The nanobody covered a surface of the target, a DUF4440 domain-containing protein, made up of several strands, their connecting loops and neighbouring helices. This surface mixed aromatic and aliphatic side chains with charged ones.

Target sequence: MGKDVTTGTGDDVQADILAIHEQWSTAIVSNDAERIGRFMADDWVIVSDSGITSKEQFLSIIQSGELTHSTFDRVNDARVRTYGDTAVLTARLTNTAHYRGRQFDADEWTTDVFVRRNGRWLCVLSHITAAATP

Starting nanobody sequence: QVQLVESGGGLVQAGGSLRLSCAASGSISSTNTRGWYRQAPGKQRELVAAINNGGITNYADSVKGRFTISRDNAKNTVYLQMNSLKPGDTAVYYCNLLTYSFGFIEEYWGQGTQVTVSS

Predicted complex (target, then binder):
Amino acid sequence: MGKDVTTGTGDDVQADILAIHEQWSTAIVSNDAERIGRFMADDWVIVSDSGITSKEQFLSIIQSGELTHSTFDRVNDARVRTYGDTAVLTARLTNTAHYRGRQFDADEWTTDVFVRRNGRWLCVLSHITAAATP
Amino acid sequence: QVQLVESGGGLVQAGGSLRLSCAASGSISSTNTRGWYRQAPGKQRELVAAINNGGITNYADSVKGRFTISRDNAKNTVYLQMNSLKPGDTAVYYCNLLTYSFGFIEEYWGQGTQVTVSS
């Protein structure tokens, strides 16, 4: 049965991106590298003050069990802007990570760029900047 | 390039106190954890105390209540206040820095400072 295809506008895309980001955040604290990777394009990278880290580099340290996240939370309303098949989400996020028994607490402004491919939104780029201390 | 320089070690009588300092030179990623390890002759290096950038601390059971770790982020310095020292605390003390930026971990060690507790 051919049915109406409801093409989303900016509001629909914004809701989709927010839901995807929440699902990705949940996947991160599951520490399941395959689950986390489903939200990421194959060529995804993250840019930080340490440089550029690839999807493979990021997921391998999680898969090995050396790095875990116990929290990963958005602490403000995210800003989402849509540019056709590209969407940009910016939010302030906190996380708790553990590496070899050492705890890290991060508070960061994060920008995630999503691209729609075959009806599916994938993150292609993340950028983080440490939040300024009040 | 981060370099860690320890100071404050020395010889002290049992029951005495020492304060170790570890200054970091260079630019440190804001998401990090600083720590002190120690190694006595013939023993494995062990974690003594750790403190992250948010002030969360962790201590070895053998030093709880006697040692206090603290940090001064403006000076890029971490301190270990060691009170009620015992001969079993004799060791080389090493400061440690781990930094994390989403899948990128860097680890740095100081050269060590000797602490000797005489009976």

All structures and binding effects described here were computed, not measured. Residues are numbered sequentially along each chain, not by an antibody scheme. Every swap was in the binder, and each trial was built on and compared with the best design so far, called the working design.

Trial 1 concerned N53T in CDR2, where the asparagine hydrogen-bonded to the backbone of target D105. The swap was predicted to help binding and was carried forward. T53 made no steady contact with the target, but binder S30 gained a hydrogen bond to target D49. The benefit may therefore have been indirect, arising from how the loops settled.

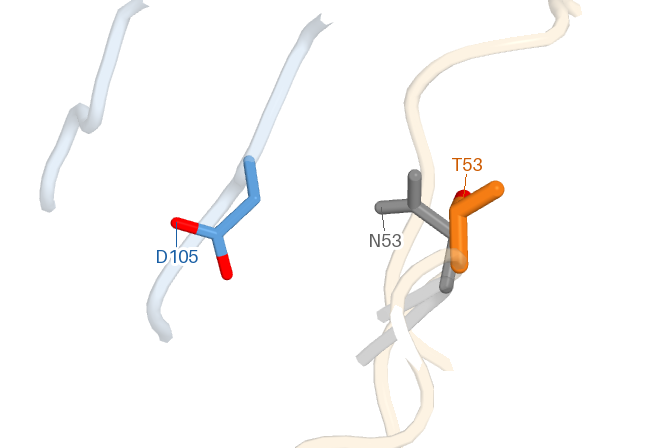
N53T is shown beside target D105, with the old side chain gray, the new one orange and target residues blue, as in all close-ups. In every panel, a dashed line is a polar contact in that particular model; a bond that most other predictions lack is treated as absent in the text.

Trial 2 introduced S101R in CDR3, replacing a serine that hydrogen-bonded to target S50. Once the swap was in the sequence, predicted affinity was lower. The arginine lay against target S48 and S50 and formed salt bridges with target D49 and E108, while binder I105 lost contact with target F104. Charge pairing was not enough, possibly because accommodating the long side chain disturbed CDR3.

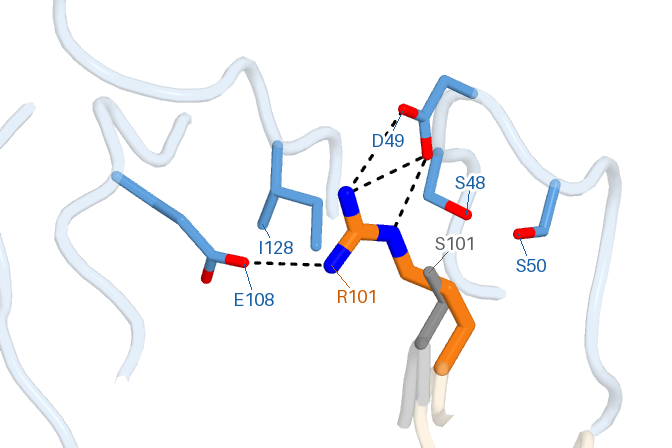
S101R is shown with target S48, D49, S50, E108 and I128.

Trial 3 tested Y100H. This CDR3 tyrosine rested against target L67, A97 and F104 and hydrogen-bonded to target H69. In the model, the variant seemed to bind less strongly than the working design. Histidine kept the contacts with L67 and F104 but lost A97 and the hydrogen bond, and binder I105 came away from target F104. The smaller ring probably could not span the site.

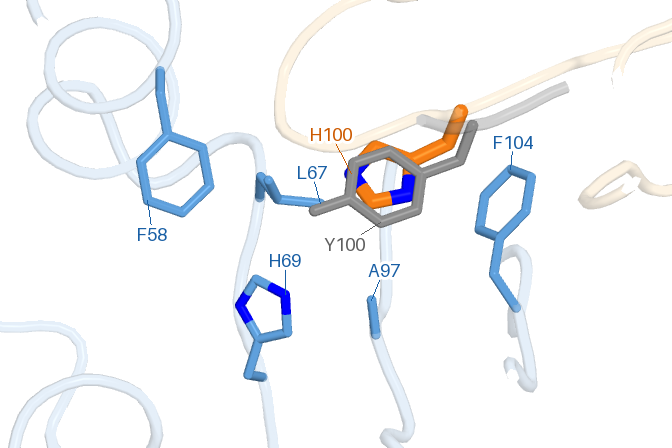
Y100H is shown with target F58, L67, H69, A97 and F104.

Trial 4 replaced the same tyrosine, with its three nonpolar partners and its bond to target H69, by methionine. Benchmarked against the working design, Y100M ranked lower for predicted binding. Methionine reached all three partners but made no bond to H69, suggesting that nonpolar contact alone was insufficient. Binder S29 also lost its hydrogen bond to target S50, and binder I105 its contact with target F104.

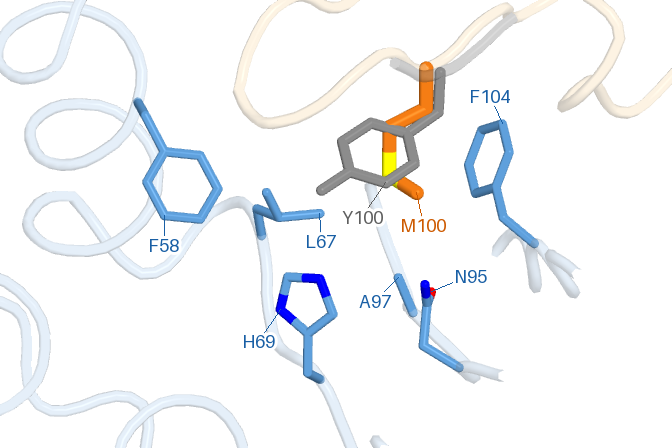
Y100M is shown with target F58, L67, H69, N95, A97 and F104.

Trial 5 turned to G35S, at a CDR1 glycine that only grazed target R102. The swap was predicted to hurt binding. The serine made no steady target contact, and the interface around it rearranged. Binder T33 gained a bond to the backbone of target Q103 and binder E107 a salt bridge with target R102. However, T33 no longer lay against R102, binder N52 lost its own bond to Q103, and binder I105 left target F104. Even a small side chain may have unsettled this region.

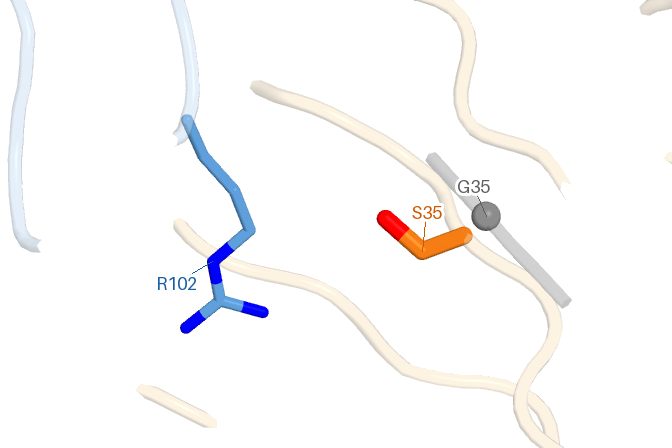
G35S is shown beside target R102.

Trial 6 introduced T33Q in CDR1. The threonine hydrogen-bonded to target R102 through both backbone and side chain, and nestled against target R102 and F104. With glutamine in place, expected affinity was far lower. No reliable complex could be modelled, so new contacts could not be assigned. The longer side chain may not have fitted this close-set position.

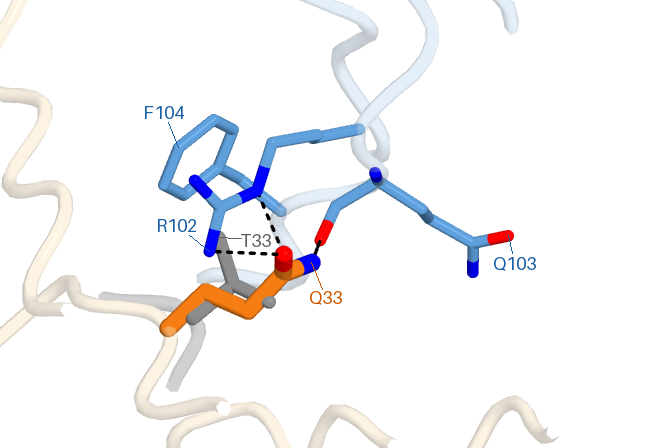
T33Q is shown with target R102, Q103 and F104.

Trial 7 tested N96Y, at a CDR3 asparagine that also hydrogen-bonded to target R102. The variant appeared in the prediction to bind far less strongly than the working design. Its placement on the target was again uncertain. A bulky ring plausibly crowded the space where the small amide had held the arginine.

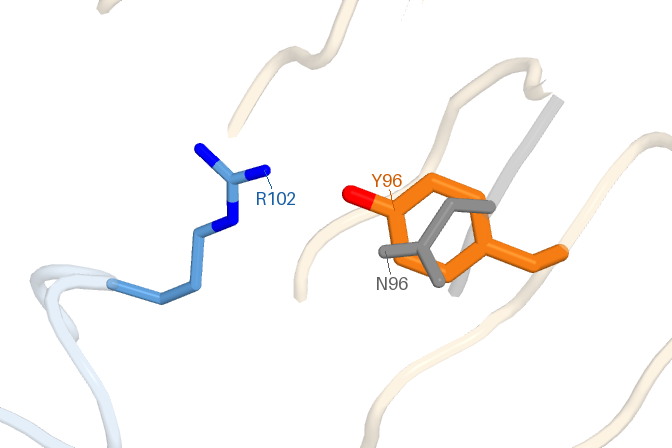
N96Y is shown beside target R102.

Trial 8 placed G103V in CDR3, where the glycine made glancing contact with target F58, I61 and L67. Against the working design, the variant ranked lower for computed binding. Valine pressed against all three residues. Binder T31 also reached target A106, and binder Y100 and S101 gained hydrogen bonds to target N95 and D49, respectively. In exchange, binder S29 and S30 lost bonds to target S50 and D49. The added bulk may have shifted the binder at CDR1's expense.

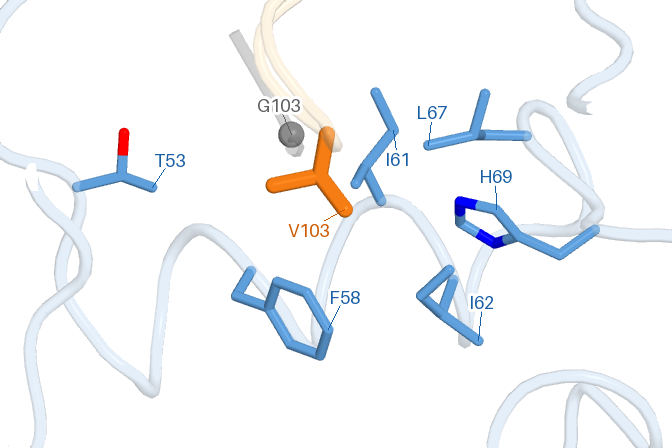
G103V is shown with target T53, F58, I61, I62, L67 and H69.

Trial 9 examined Y100F, which removed only the hydroxyl from the tyrosine that bonded to target H69 and touched target L67, A97 and F104. The swap was predicted to hurt binding severely. Phenylalanine kept L67 and F104 but lost A97 and the hydrogen bond, and binder I105 lost target F104. All three replacements lacked the bond to H69, which suggested that the hydroxyl mattered. The contacts did not explain why phenylalanine fared worst.

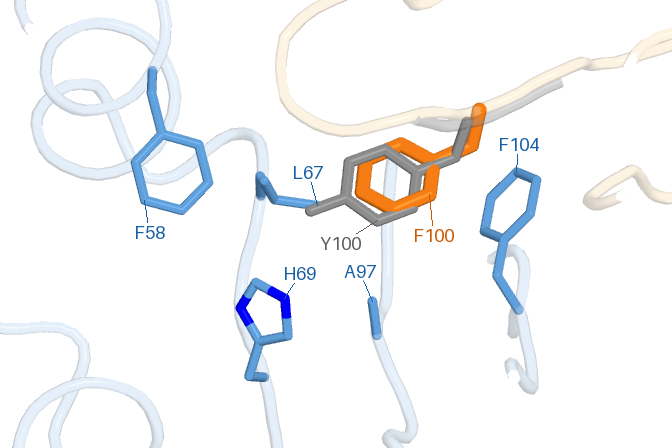
Y100F is shown with target F58, L67, H69, A97 and F104.

Trial 10 combined T33K+R34K+N52S+I105A. Binder T33 held target R102 and F104, and R34 brushed target R102. Binder N52 hydrogen-bonded to target D105 and the Q103 backbone, while I105 lay against target I61, Y99 and F104. With these swaps, predicted affinity was far lower, and the model found no dependable binding arrangement. A long residue at position 33 recalled T33Q, but no single swap could be blamed.

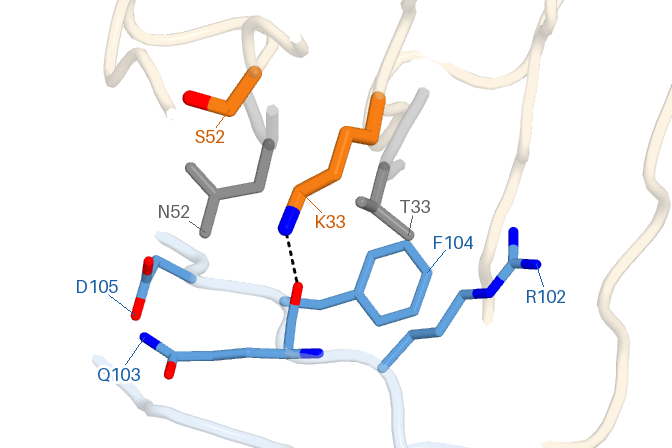
T33K and N52S are shown with target R102, Q103, F104 and D105.

Trial 11 tested G54S, at a CDR2 glycine with no steady target contact. The modelled variant seemed to bind more strongly and became the working design. Serine sat against target D105 and hydrogen-bonded to it. A small hydroxyl suits an aspartate partner, and this one probably helped by adding a bond without costing others.

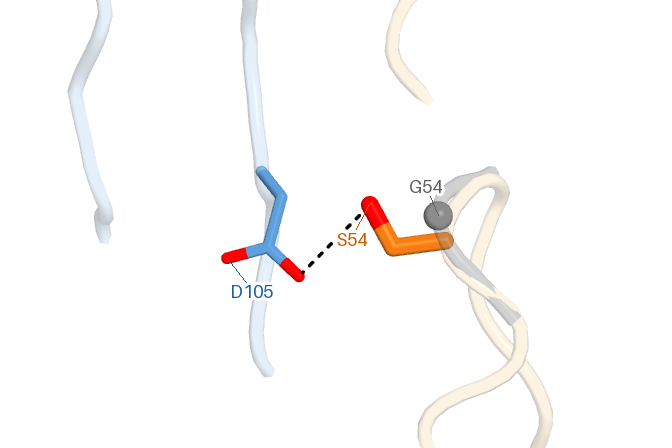
G54S is shown beside target D105.

Trial 12 combined S30N+N52S+Y100T+F102Q. Binder S30 bonded to target D49, N52 to target Q103 and D105, and Y100 occupied its site by target H69. Binder F102 lay in a hydrophobic patch of target I46, F58, F72 and I128. Compared with the working design, the variant ranked far lower for predicted binding. No credible complex emerged. Losing two aromatic anchors was a likely cause, although the swaps were not separated.

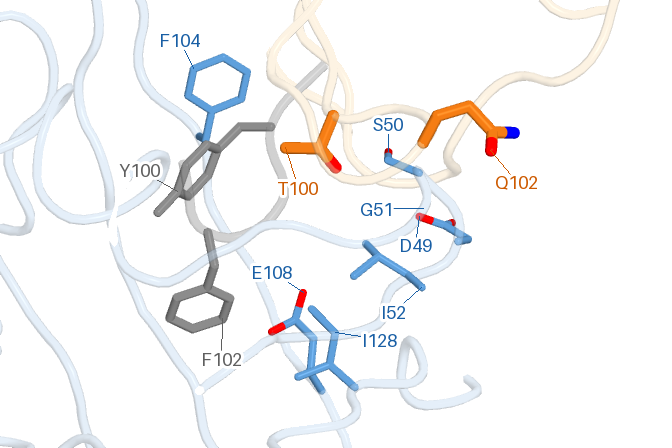
F102Q and Y100T are shown, with the variant laid onto the earlier design's pose, near target D49, S50, G51, I52, F104, E108 and I128.

Trial 13 brought in S29H+L98D+T99L+F102I. Binder S29 bonded to target D49 and S50, and L98 lay against target Y99, R102 and F104. Binder T99 skimmed target F104, and F102 filled the hydrophobic patch. The set was predicted to hurt binding greatly, and the binder could not be placed with confidence. A charge at the largely nonpolar site of position 98, or the missing ring at 102, could have contributed.

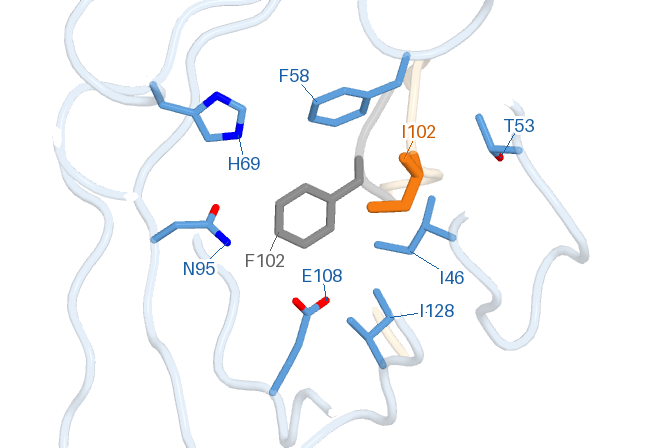
F102I is shown with target I46, T53, F58, H69, N95, E108 and I128.

Trial 14 introduced R34P+G35S+N52D+L98M. Binder R34 and G35 lightly touched target R102, N52 bonded to target Q103 and D105, and L98 contacted target Y99, R102 and F104. Once these swaps were made, computed affinity was far lower. P34 had no steady contact, S35 bonded to target R102, and M98 kept the leucine's partners. Binder T53 and S101 gained contacts with target F104 and S50, respectively. However, D52 put a negative charge next to target D105, binder S54 lost its hold on that residue, and binder T33 no longer lay against target R102. Repulsion may have contributed, as may the proline or G35S, which had been unfavorable alone.

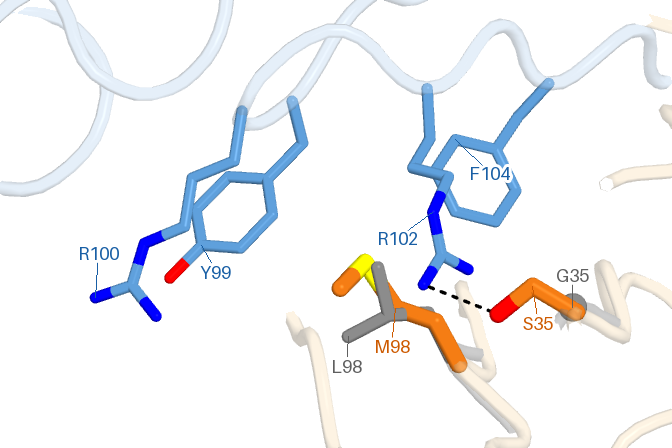
L98M and G35S are shown with target Y99, R100, R102 and F104.

Trial 15 combined T33S+N58I+S101D+F104V. Binder T33 held target R102 and F104, and S101 now bonded to target S48. Binder N58 and F104 made only marginal contact with target G101 and T53, respectively. The variant seemed, by prediction, to bind more strongly and became the working design. S33 preserved the threonine's contacts, and I58 remained peripheral. D101 lay against target S48 and S50 and bonded to the backbone and side chain of S50, despite the nearby negative charge of target D49. V104 settled against target S50 and T53. Binder T31 gained target A106 and binder F102 gained target H69, while binder S29 and S30 lost bonds to target S50 and D49. A closer CDR3 fit may explain the gain, but no swap was isolated.

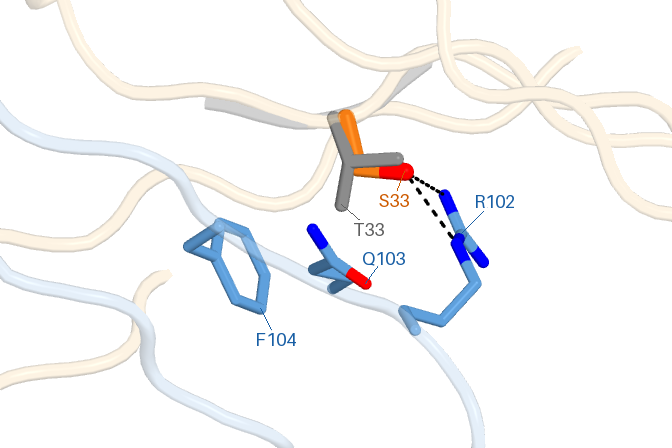
T33S is shown with target R102, Q103 and F104.

Trial 16 tested N32F+N52Q+D101L+E106L. Binder N32 and E106 just reached target F104 and S50, respectively. Binder N52 bonded to target Q103 and D105, and D101 to target S50. Benchmarked against the working design, the variant ranked far lower for predicted binding. The binder shifted, with F32 making no steady contact and L106 still marginal. Q52 kept only the Q103 bond, and L101 made just faint contacts. Binder F102 gained target I28, but binder T31 lost target F104 and A106, and binder S54 lost its bond to target D105. The missing hydrogen bonds probably contributed, though the effects could not be separated.

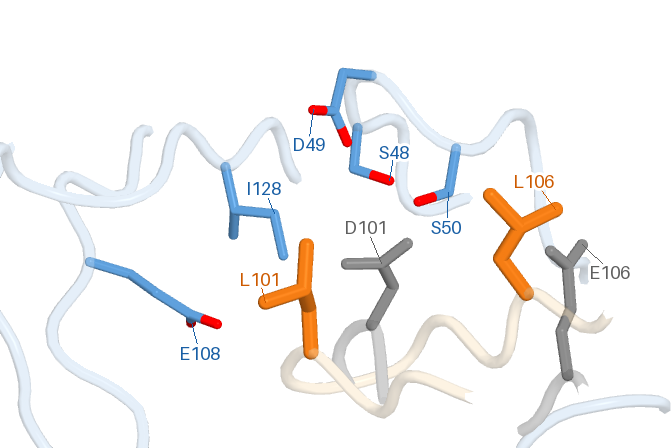
D101L and E106L are shown with target S48, D49, S50, E108 and I128.

The best design overall came from trial 15 and carried T33S+N53T+G54S+N58I+S101D+F104V. Its predicted binding was far better than that of the start, and its interface was modelled with confidence.

Final nanobody sequence: QVQLVESGGGLVQAGGSLRLSCAASGSISSTNSRGWYRQAPGKQRELVAAINTSGITIYADSVKGRFTISRDNAKNTVYLQMNSLKPGDTAVYYCNLLTYDFGVIEEYWGQGTQVTVSS

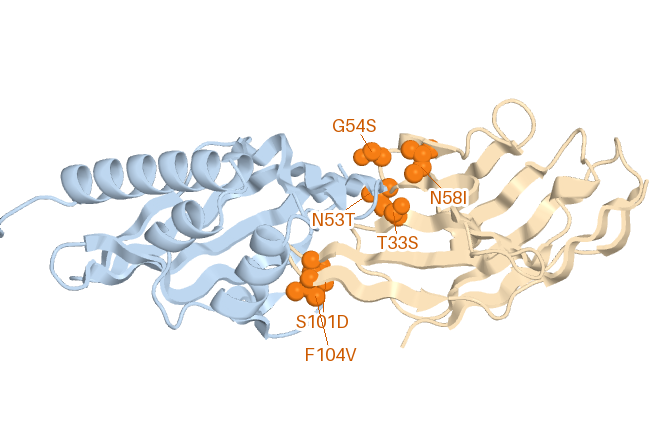
The whole final complex is shown with the target pale blue, the binder pale orange and the side chains that differ from the start as orange spheres.

The predictions favored a binder that surrounded target R102 with hydrogen-bonding partners: a small hydroxyl side chain at position 33, framework Y37 and N96. Binder T31, L98 and I105 covered the neighbouring target F104. Tyrosine was preferred at binder position 100, where it combined nonpolar contact with a bond to target H69. Binder F102 occupied the hydrophobic patch around target I46, F58 and F72, although it was never swapped alone. Target D105 was well served by the neutral donors N52 and S54. The target loop around S50 suited a short polar residue at binder position 101, accompanied in the best design by V104.

The predictions argued against long or bulky residues at binder positions 33 and 96, arginine at 101, and the tested replacements of glycines 35 and 103. Less certainly, because these came only in combinations, they disfavored changing binder N52 or F102 and placing a charge at 98. Added contacts, even salt bridges, did not reliably improve predicted binding when existing ones were lost.